Substitutions in a minibinder against replication factor A protein 3

Target sequence: MEKPTPRVNSGMLPQYTNTSVRLVGKVLQVQGTKAILEASDHGKVNIDLMPENNFGTQYVEVIGLVQDGRSIQEYSSCNLGDNFDLGNYNKLVELSQKYQGLFQ

Starting binder sequence: GYRWRLRLRRRPATITRLPGDDDDVVVIDDDDDEVIEVRPRDVVIVRRDDTVAVFFPDGASAVVNRRTNELTMIPPLAVGQSVTVPLQ

Folding the sequences together gives this model.
């Protein structure tokens, strides 16, 4: 059975070093090939962007490799619009970790 | 509080309250045709086949497909309204 990419917030990143994760956040800053997102738990996450990255909305989902428990090397992303329920998304993330048998 | 009405279209659901530090979590892991009254103060998780629906205390919900990892966030309904969740 195929194992889904885990949904995480910023506080979980150290546990996923060298592992691919899925993270949603609010785009705070983009400079060149780097971005800073505010994750669903309000922690800041550094993103190393792919050259073809096209962030275009305030909220984005990033799939990528966790590096040193503090940053993510992006593999792909998608725009989630300007109105995303980050608070309830964080509850979903926490539930998915607590009740892994239901979400896997 | 206010209520959810779920239309579970198959076998009777098993409603399970899970232990936790927060509000009660109710897990429904069966098919059911019955309408179940669920309060928005509870977090309710309904799983059917590859679909997981989560109902949050503020009336919002989320639907996750476990196989494709697709997620849909659904905005809150007004207090006292019902929603039919598309479970497959």

The target was replication factor A protein 3 from Zoopagomycota, possibly a single domain of it, and the binder was an 88-residue minibinder rich in strands. The site covered the target's largely helical C-terminal stretch, from F84 to Q104, along with P4, T5 and R7 in an N-terminal loop. All structures and effects on binding described here came from computation, and none was measured. Each round made substitutions in the template, meaning the best design up to that point.

Round 1 tried I45Y/D58E, and predicted affinity fell sharply. The variant could not be placed reliably on the target. In the template, the binder's I45 on strand 5 had rested against the target's L95, Y99 and L102, while its loop residue D58 hydrogen-bonded to the target's N88 near the acidic D85. Tyrosine may have been too bulky, and glutamate kept the negative charge, but neither was tested alone.

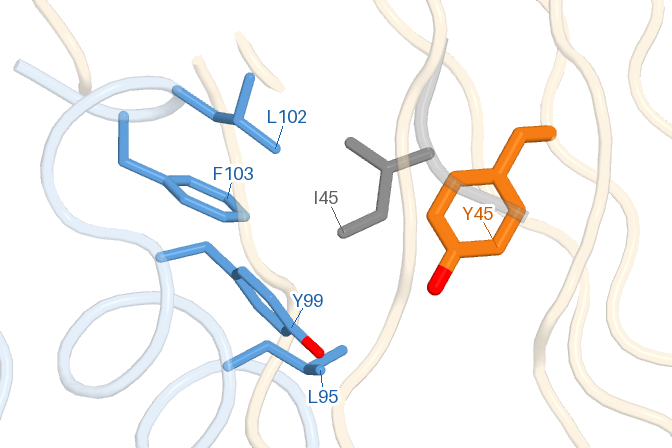
I45Y laid onto the earlier pose near L95, Y99, L102 and F103, with the old side chain gray, the new one orange and target residues blue. Here and below, any dashes link polar atoms that lie close in one sampled model; the text counts only contacts that most of the models share.

With R47L/R66Q in round 2, the modelled interaction became much weaker. The binder's R47, on strand 5, had touched the target's L102 and hydrogen-bonded to the backbone of G101; leucine kept only the nonpolar contact. In a binder loop, R66 had lain against the target's F103 and bonded to the backbone of Q104, both of which glutamine merely grazed. The binder's N69 and V64 lost contacts too, suggesting a wider loosening.

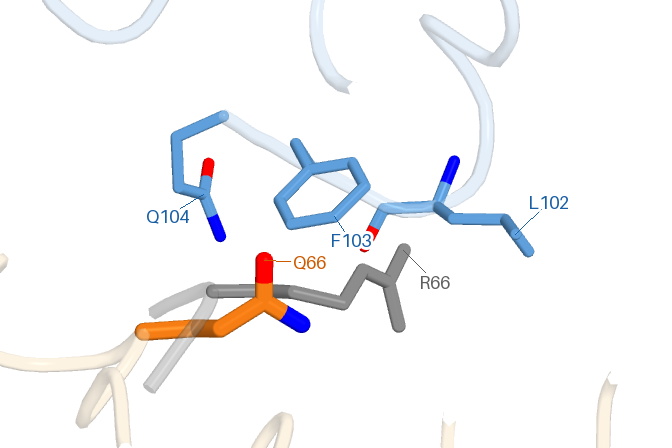
R66Q beside the target's L102, F103 and Q104.

Round 3, L18N/R66K, left predicted affinity about the same, and the template was retained. Lysine still lay against the target's F103 but made no bond to Q104, and the binder's R47 lost its bond to G101. N18, in a binder loop, only brushed the target's Y99. A long, positive side chain seemed adequate at 66, and neither backbone bond looked indispensable by itself.

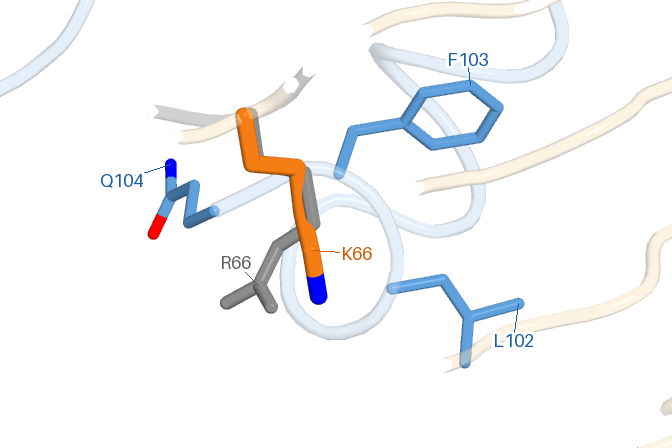
R66K with target residues L102, F103 and Q104.

R47K/L71K, in round 4, was far inferior by the score. No dependable pose emerged. The binder's L71 on strand 8 had nestled against the target's R7, Y89 and L92, so lysine would have put a charge among hydrophobic groups and next to another positive residue. That was a plausible cause, though the change at 47 may have contributed.

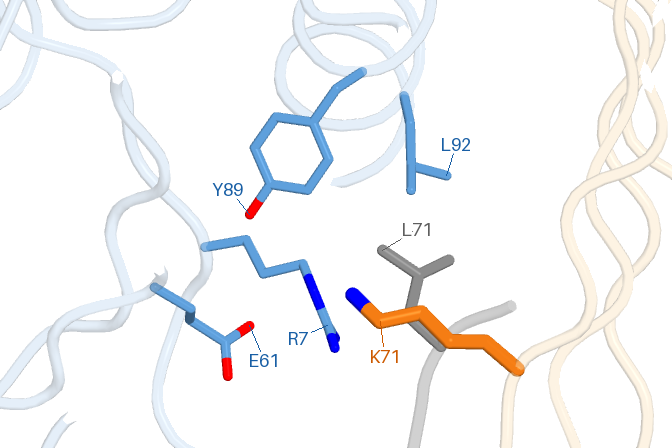
L71K laid onto the earlier pose among the target's R7, E61, Y89 and L92.

Predicted affinity decreased in round 5 with A60K/M73H. On binder strand 7, K60 formed a salt bridge to the target's D85, which alanine had hardly reached. However, H73 on strand 8 held none of methionine's contacts with the target's F84, N88 and Y89, and the binder's L71 traded R7 and L92 for F84. The new charge pair apparently could not make up for the lost packing.

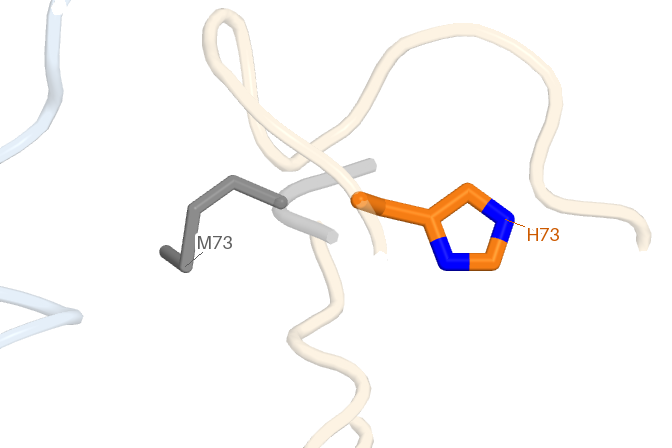
M73H with the old binder laid onto the new pose and no target residue close enough to draw.

Round 6 introduced F56K/L71F, and predicted affinity dropped steeply. The resulting pose was too uncertain to interpret. The binder's F56 on strand 6 had lain against the target's N88 and K91, where lysine would have faced a like charge. At 71, phenylalanine stayed hydrophobic but may have been too large for the space leucine filled.

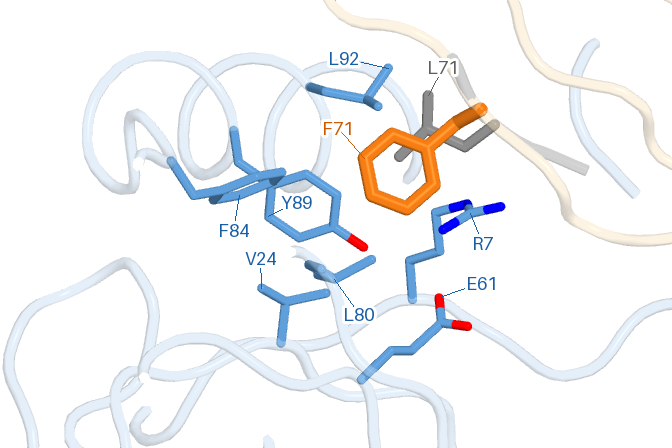
L71F surrounded by the target's R7, V24, E61, L80, F84, Y89 and L92.

In round 7, P19L/E70Q made no appreciable difference to the modelled interaction and was not kept. Binder loop position 19 had no consistent target contact with either side chain. On strand 8, glutamine skimmed the target's R7 just as glutamate had, so that negative charge appeared to add little.

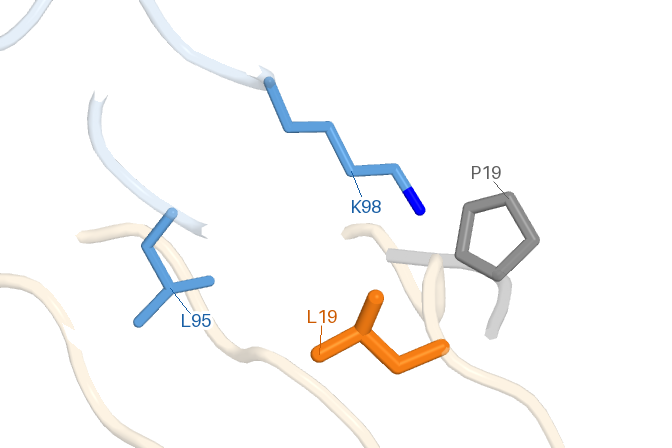
P19L near the target's L95 and K98, with the old binder laid onto the new pose.

Round 8 brought P40D/D58N, and predicted affinity rose sharply. P40 on binder strand 4 had made no lasting contact, whereas aspartate formed a salt bridge with the target's K98, hydrogen-bonded to Y99 and pressed against L95 and Y99. N58 kept the bond to the target's N88 while removing the negative charge beside D85. The binder's V38 also settled onto Y99 and L102, and its I45 reached F103, although its V27 left L102. Both substitutions made electrostatic sense, and their shares could not be separated. This variant became the template.

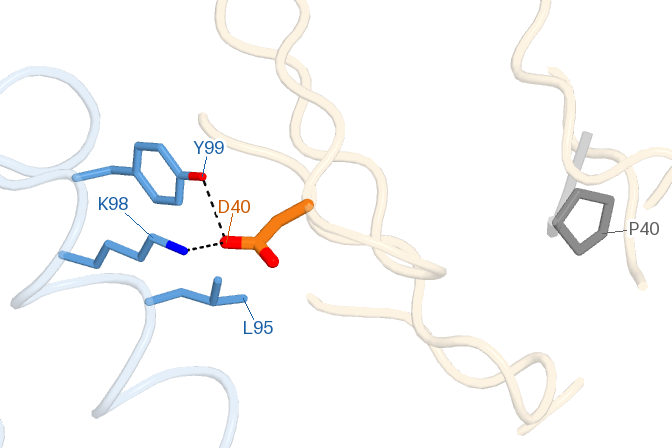
P40D with the target's L95, K98 and Y99, the old binder laid onto the new pose.

The modelled interaction got stronger with I28L/D29N in round 9. Both positions lay on binder strand 3 and had no stable contact with the target before or after, so the contacts did not explain the gain. The pair was carried forward in the new template.

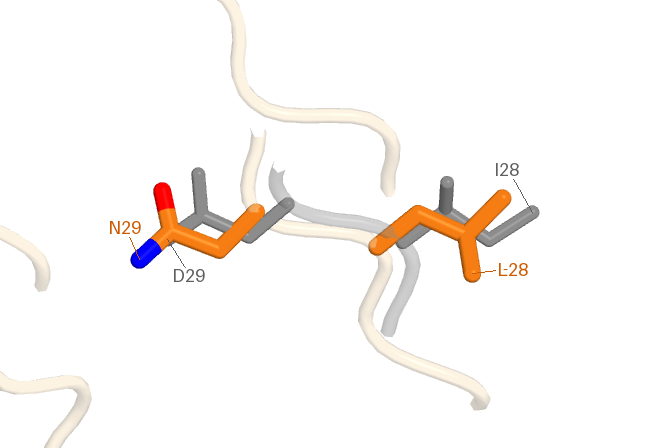
I28L/D29N, with no target residue near enough to be drawn.

Round 10, V43N/R47V, was inferior by the score. On binder strand 5, asparagine still touched the target's L95, but offered a polar amide to a hydrophobic partner. In this template R47 had bonded to the target backbone at G101 and L102, and valine retained only the packing against L102. The binder's I45 also lost L102, and its R66 lost the bond to Q104.

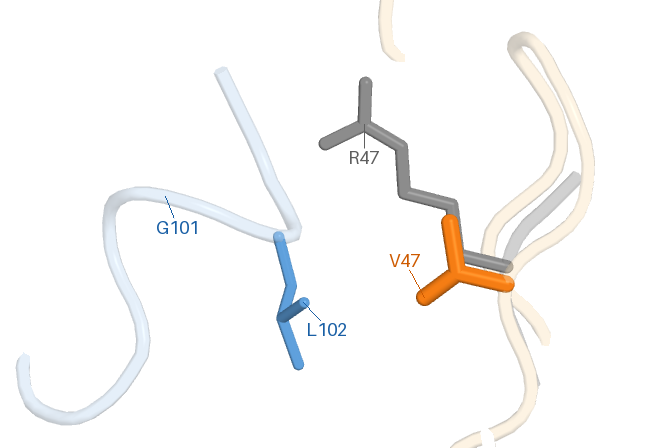
R47V next to the target's G101 and L102.

For V43N/S61I in round 11, predicted affinity fell. The binder's N43 touched the target's K91 as well as L95, and its A62 reached L92, while position 61 on strand 7 stayed out of contact. The added contacts did not explain the decline. V43N had now appeared with different partners and the same result, which hinted that valine suited L95 better without proving it.

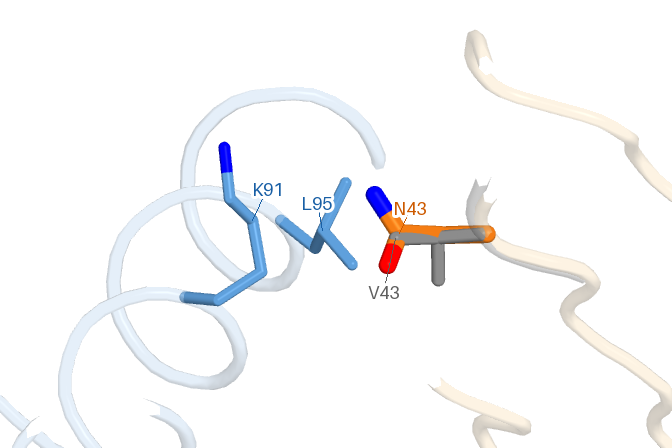
V43N beside the target's K91 and L95.

Round 12 combined R47V/A60G, and the modelled interaction weakened. Valine again could not replace arginine's bonds to the target backbone. The binder's I45 slipped off L102 and F103, and its R66 let go of Q104, although its N58 gained a hydrogen bond to D85. G60 scarcely touched the target's N88. The losses shared with round 10 suggested that R47 helped seat the neighbouring residues, though glycine may also have loosened strand 7.

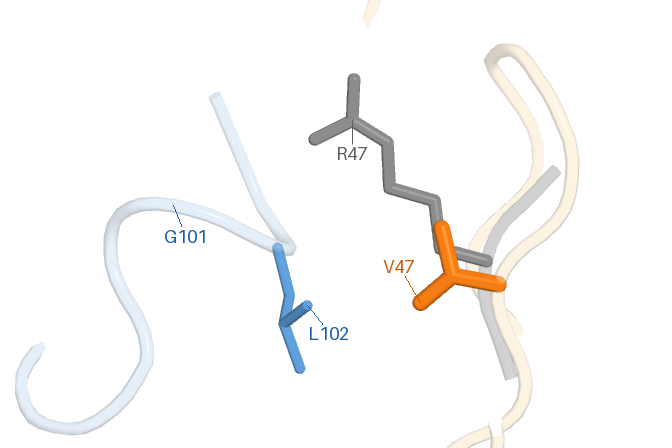
R47V with target residues G101 and L102.

D23N/S61I decreased predicted affinity in round 13. Neither binder loop position 23 nor strand position 61 engaged the target with the old or new side chains, and the only contact lost was between the binder's V43 and the target's L95. The cause was unclear, but the recurrence of S61I meant that round 11 could not be blamed on V43N alone.

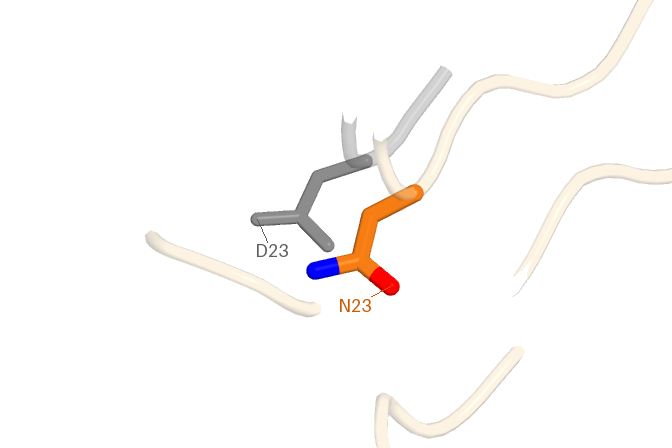
D23N, with no target residue within drawing range.

Round 14 tested V38T/I45L, which was far inferior by the score. Threonine on binder strand 4 kept the target's Y99 but lost L102. L45 kept L95, L102 and F103 but lost Y99, and the binder's V54 came away from F103. New contacts from the binder's V52 and R66 did not compensate. This hydrophobic patch seemed sensitive even to a hydroxyl replacing a methyl, or to a shifted branch point, though the two effects were not separated.

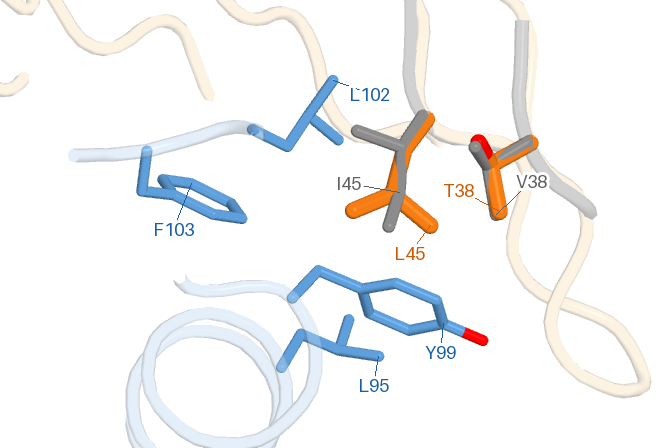
V38T/I45L against the target's L95, Y99, L102 and F103.

A large fall in predicted affinity followed F56T/N69L in round 15. The small threonine hardly reached the target's N88 and K91. On binder strand 8, leucine touched the target's P4 and R22 and kept the main-chain bond to R7, but lacked the amide that had bonded to R7 and the T5 backbone. The binder's N58 also lost its bond to N88. Either substitution could have been costly, despite some new contacts elsewhere.

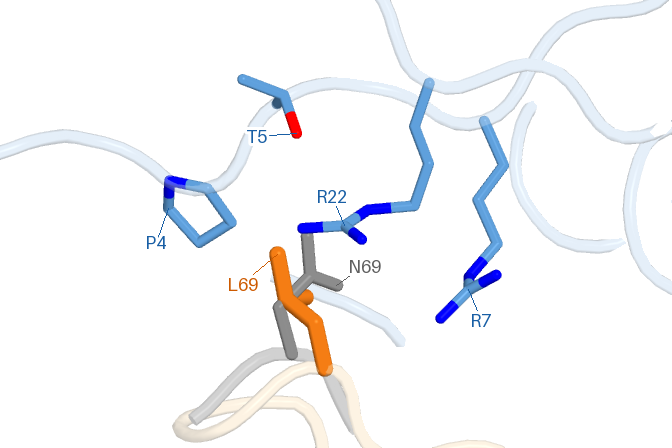
N69L among the target's P4, T5, R7 and R22.

In round 16, D40M/V64Q made the modelled interaction much weaker. Methionine lost everything aspartate had done at the target's L95, K98 and Y99, and the binder's V38 lost Y99 and L102. Q64 on binder strand 7 bonded to the target's R7 in place of valine's packing against L92. The result fitted an anchoring role for D40, although the polar residue at 64 may have shared the blame.

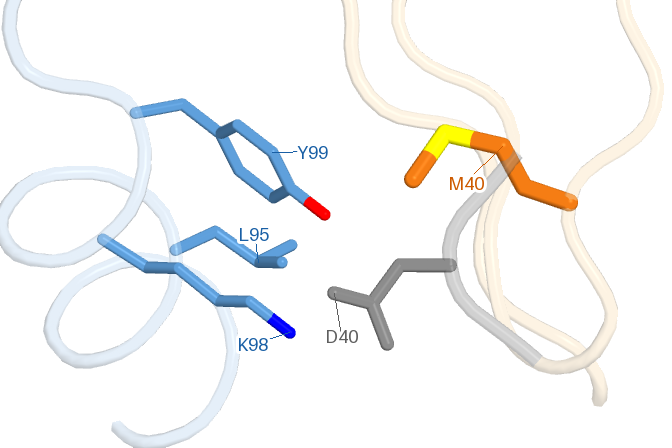
D40M near the target's L95, K98 and Y99.

Round 17, F56L/E70A, lowered predicted affinity greatly. Leucine still touched the target's N88 and K91, while alanine gave up a marginal contact with R7. Elsewhere, the binder's D40 lost L95, its I45 lost F103, and its N69 shifted from P4 to R22. Since E70 had tolerated glutamine, losing the broad aromatic ring at 56 seemed the likelier cause, but alanine at 70 was never tested alone.

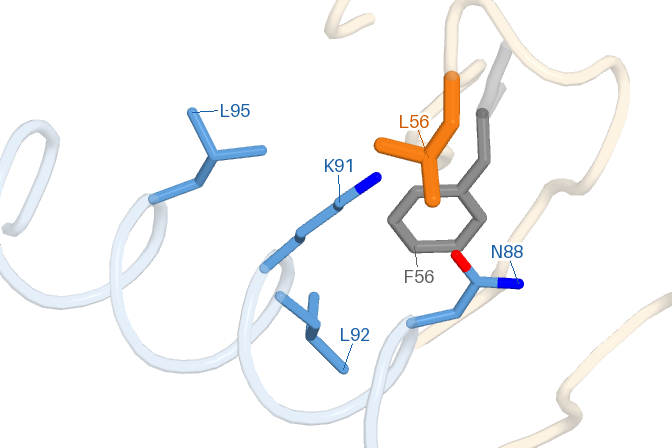
F56L with the target's N88, K91, L92 and L95.

The best design overall was the round 9 template, carrying I28L/D29N/P40D/D58N. Its predicted affinity was far above that of the starting binder, and its interface was modelled with confidence.

Final binder sequence: GYRWRLRLRRRPATITRLPGDDDDVVVLNDDDDEVIEVRDRDVVIVRRDDTVAVFFPNGASAVVNRRTNELTMIPPLAVGQSVTVPLQ

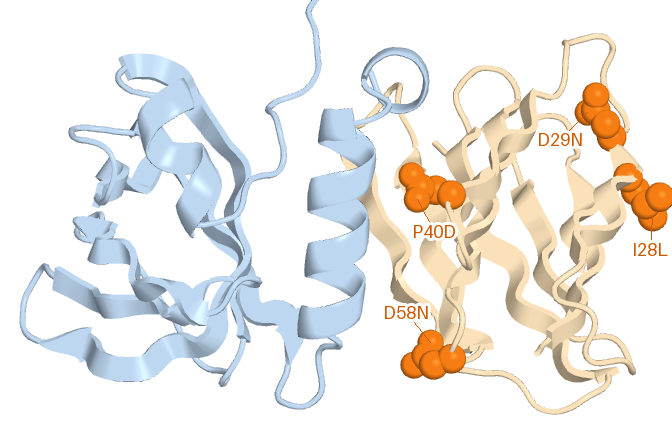
The whole final complex, with the target pale blue, the binder pale orange and side chains that differ from the start as orange spheres.

For this target, the predictions favored a close-fitting hydrophobic surface with polar residues around it. The binder's V38, V43, I45, V52 and V54 covered the target's L95, Y99, L102 and F103. Its V64, L71 and M73 covered L92, Y89 and F84, and the aromatic F56 lay against N88 and K91. Around that core, the favored choices were aspartate at 40 facing K98 and Y99, a neutral amide at 58 bonding to N88 near D85, and asparagine at 69 for T5 and R7. Arginine was preferred at 47 for the G101 and L102 backbone, and either arginine or lysine served at 66 against F103.

The predictions argued against polar or charged residues in the hydrophobic patches, bulkier or differently branched ones at 45, an aromatic ring at 71, isoleucine at 61, and any of the replacements tried for R47 or F56. Because the substitutions always came in pairs, these preferences remained inferences about the individual positions.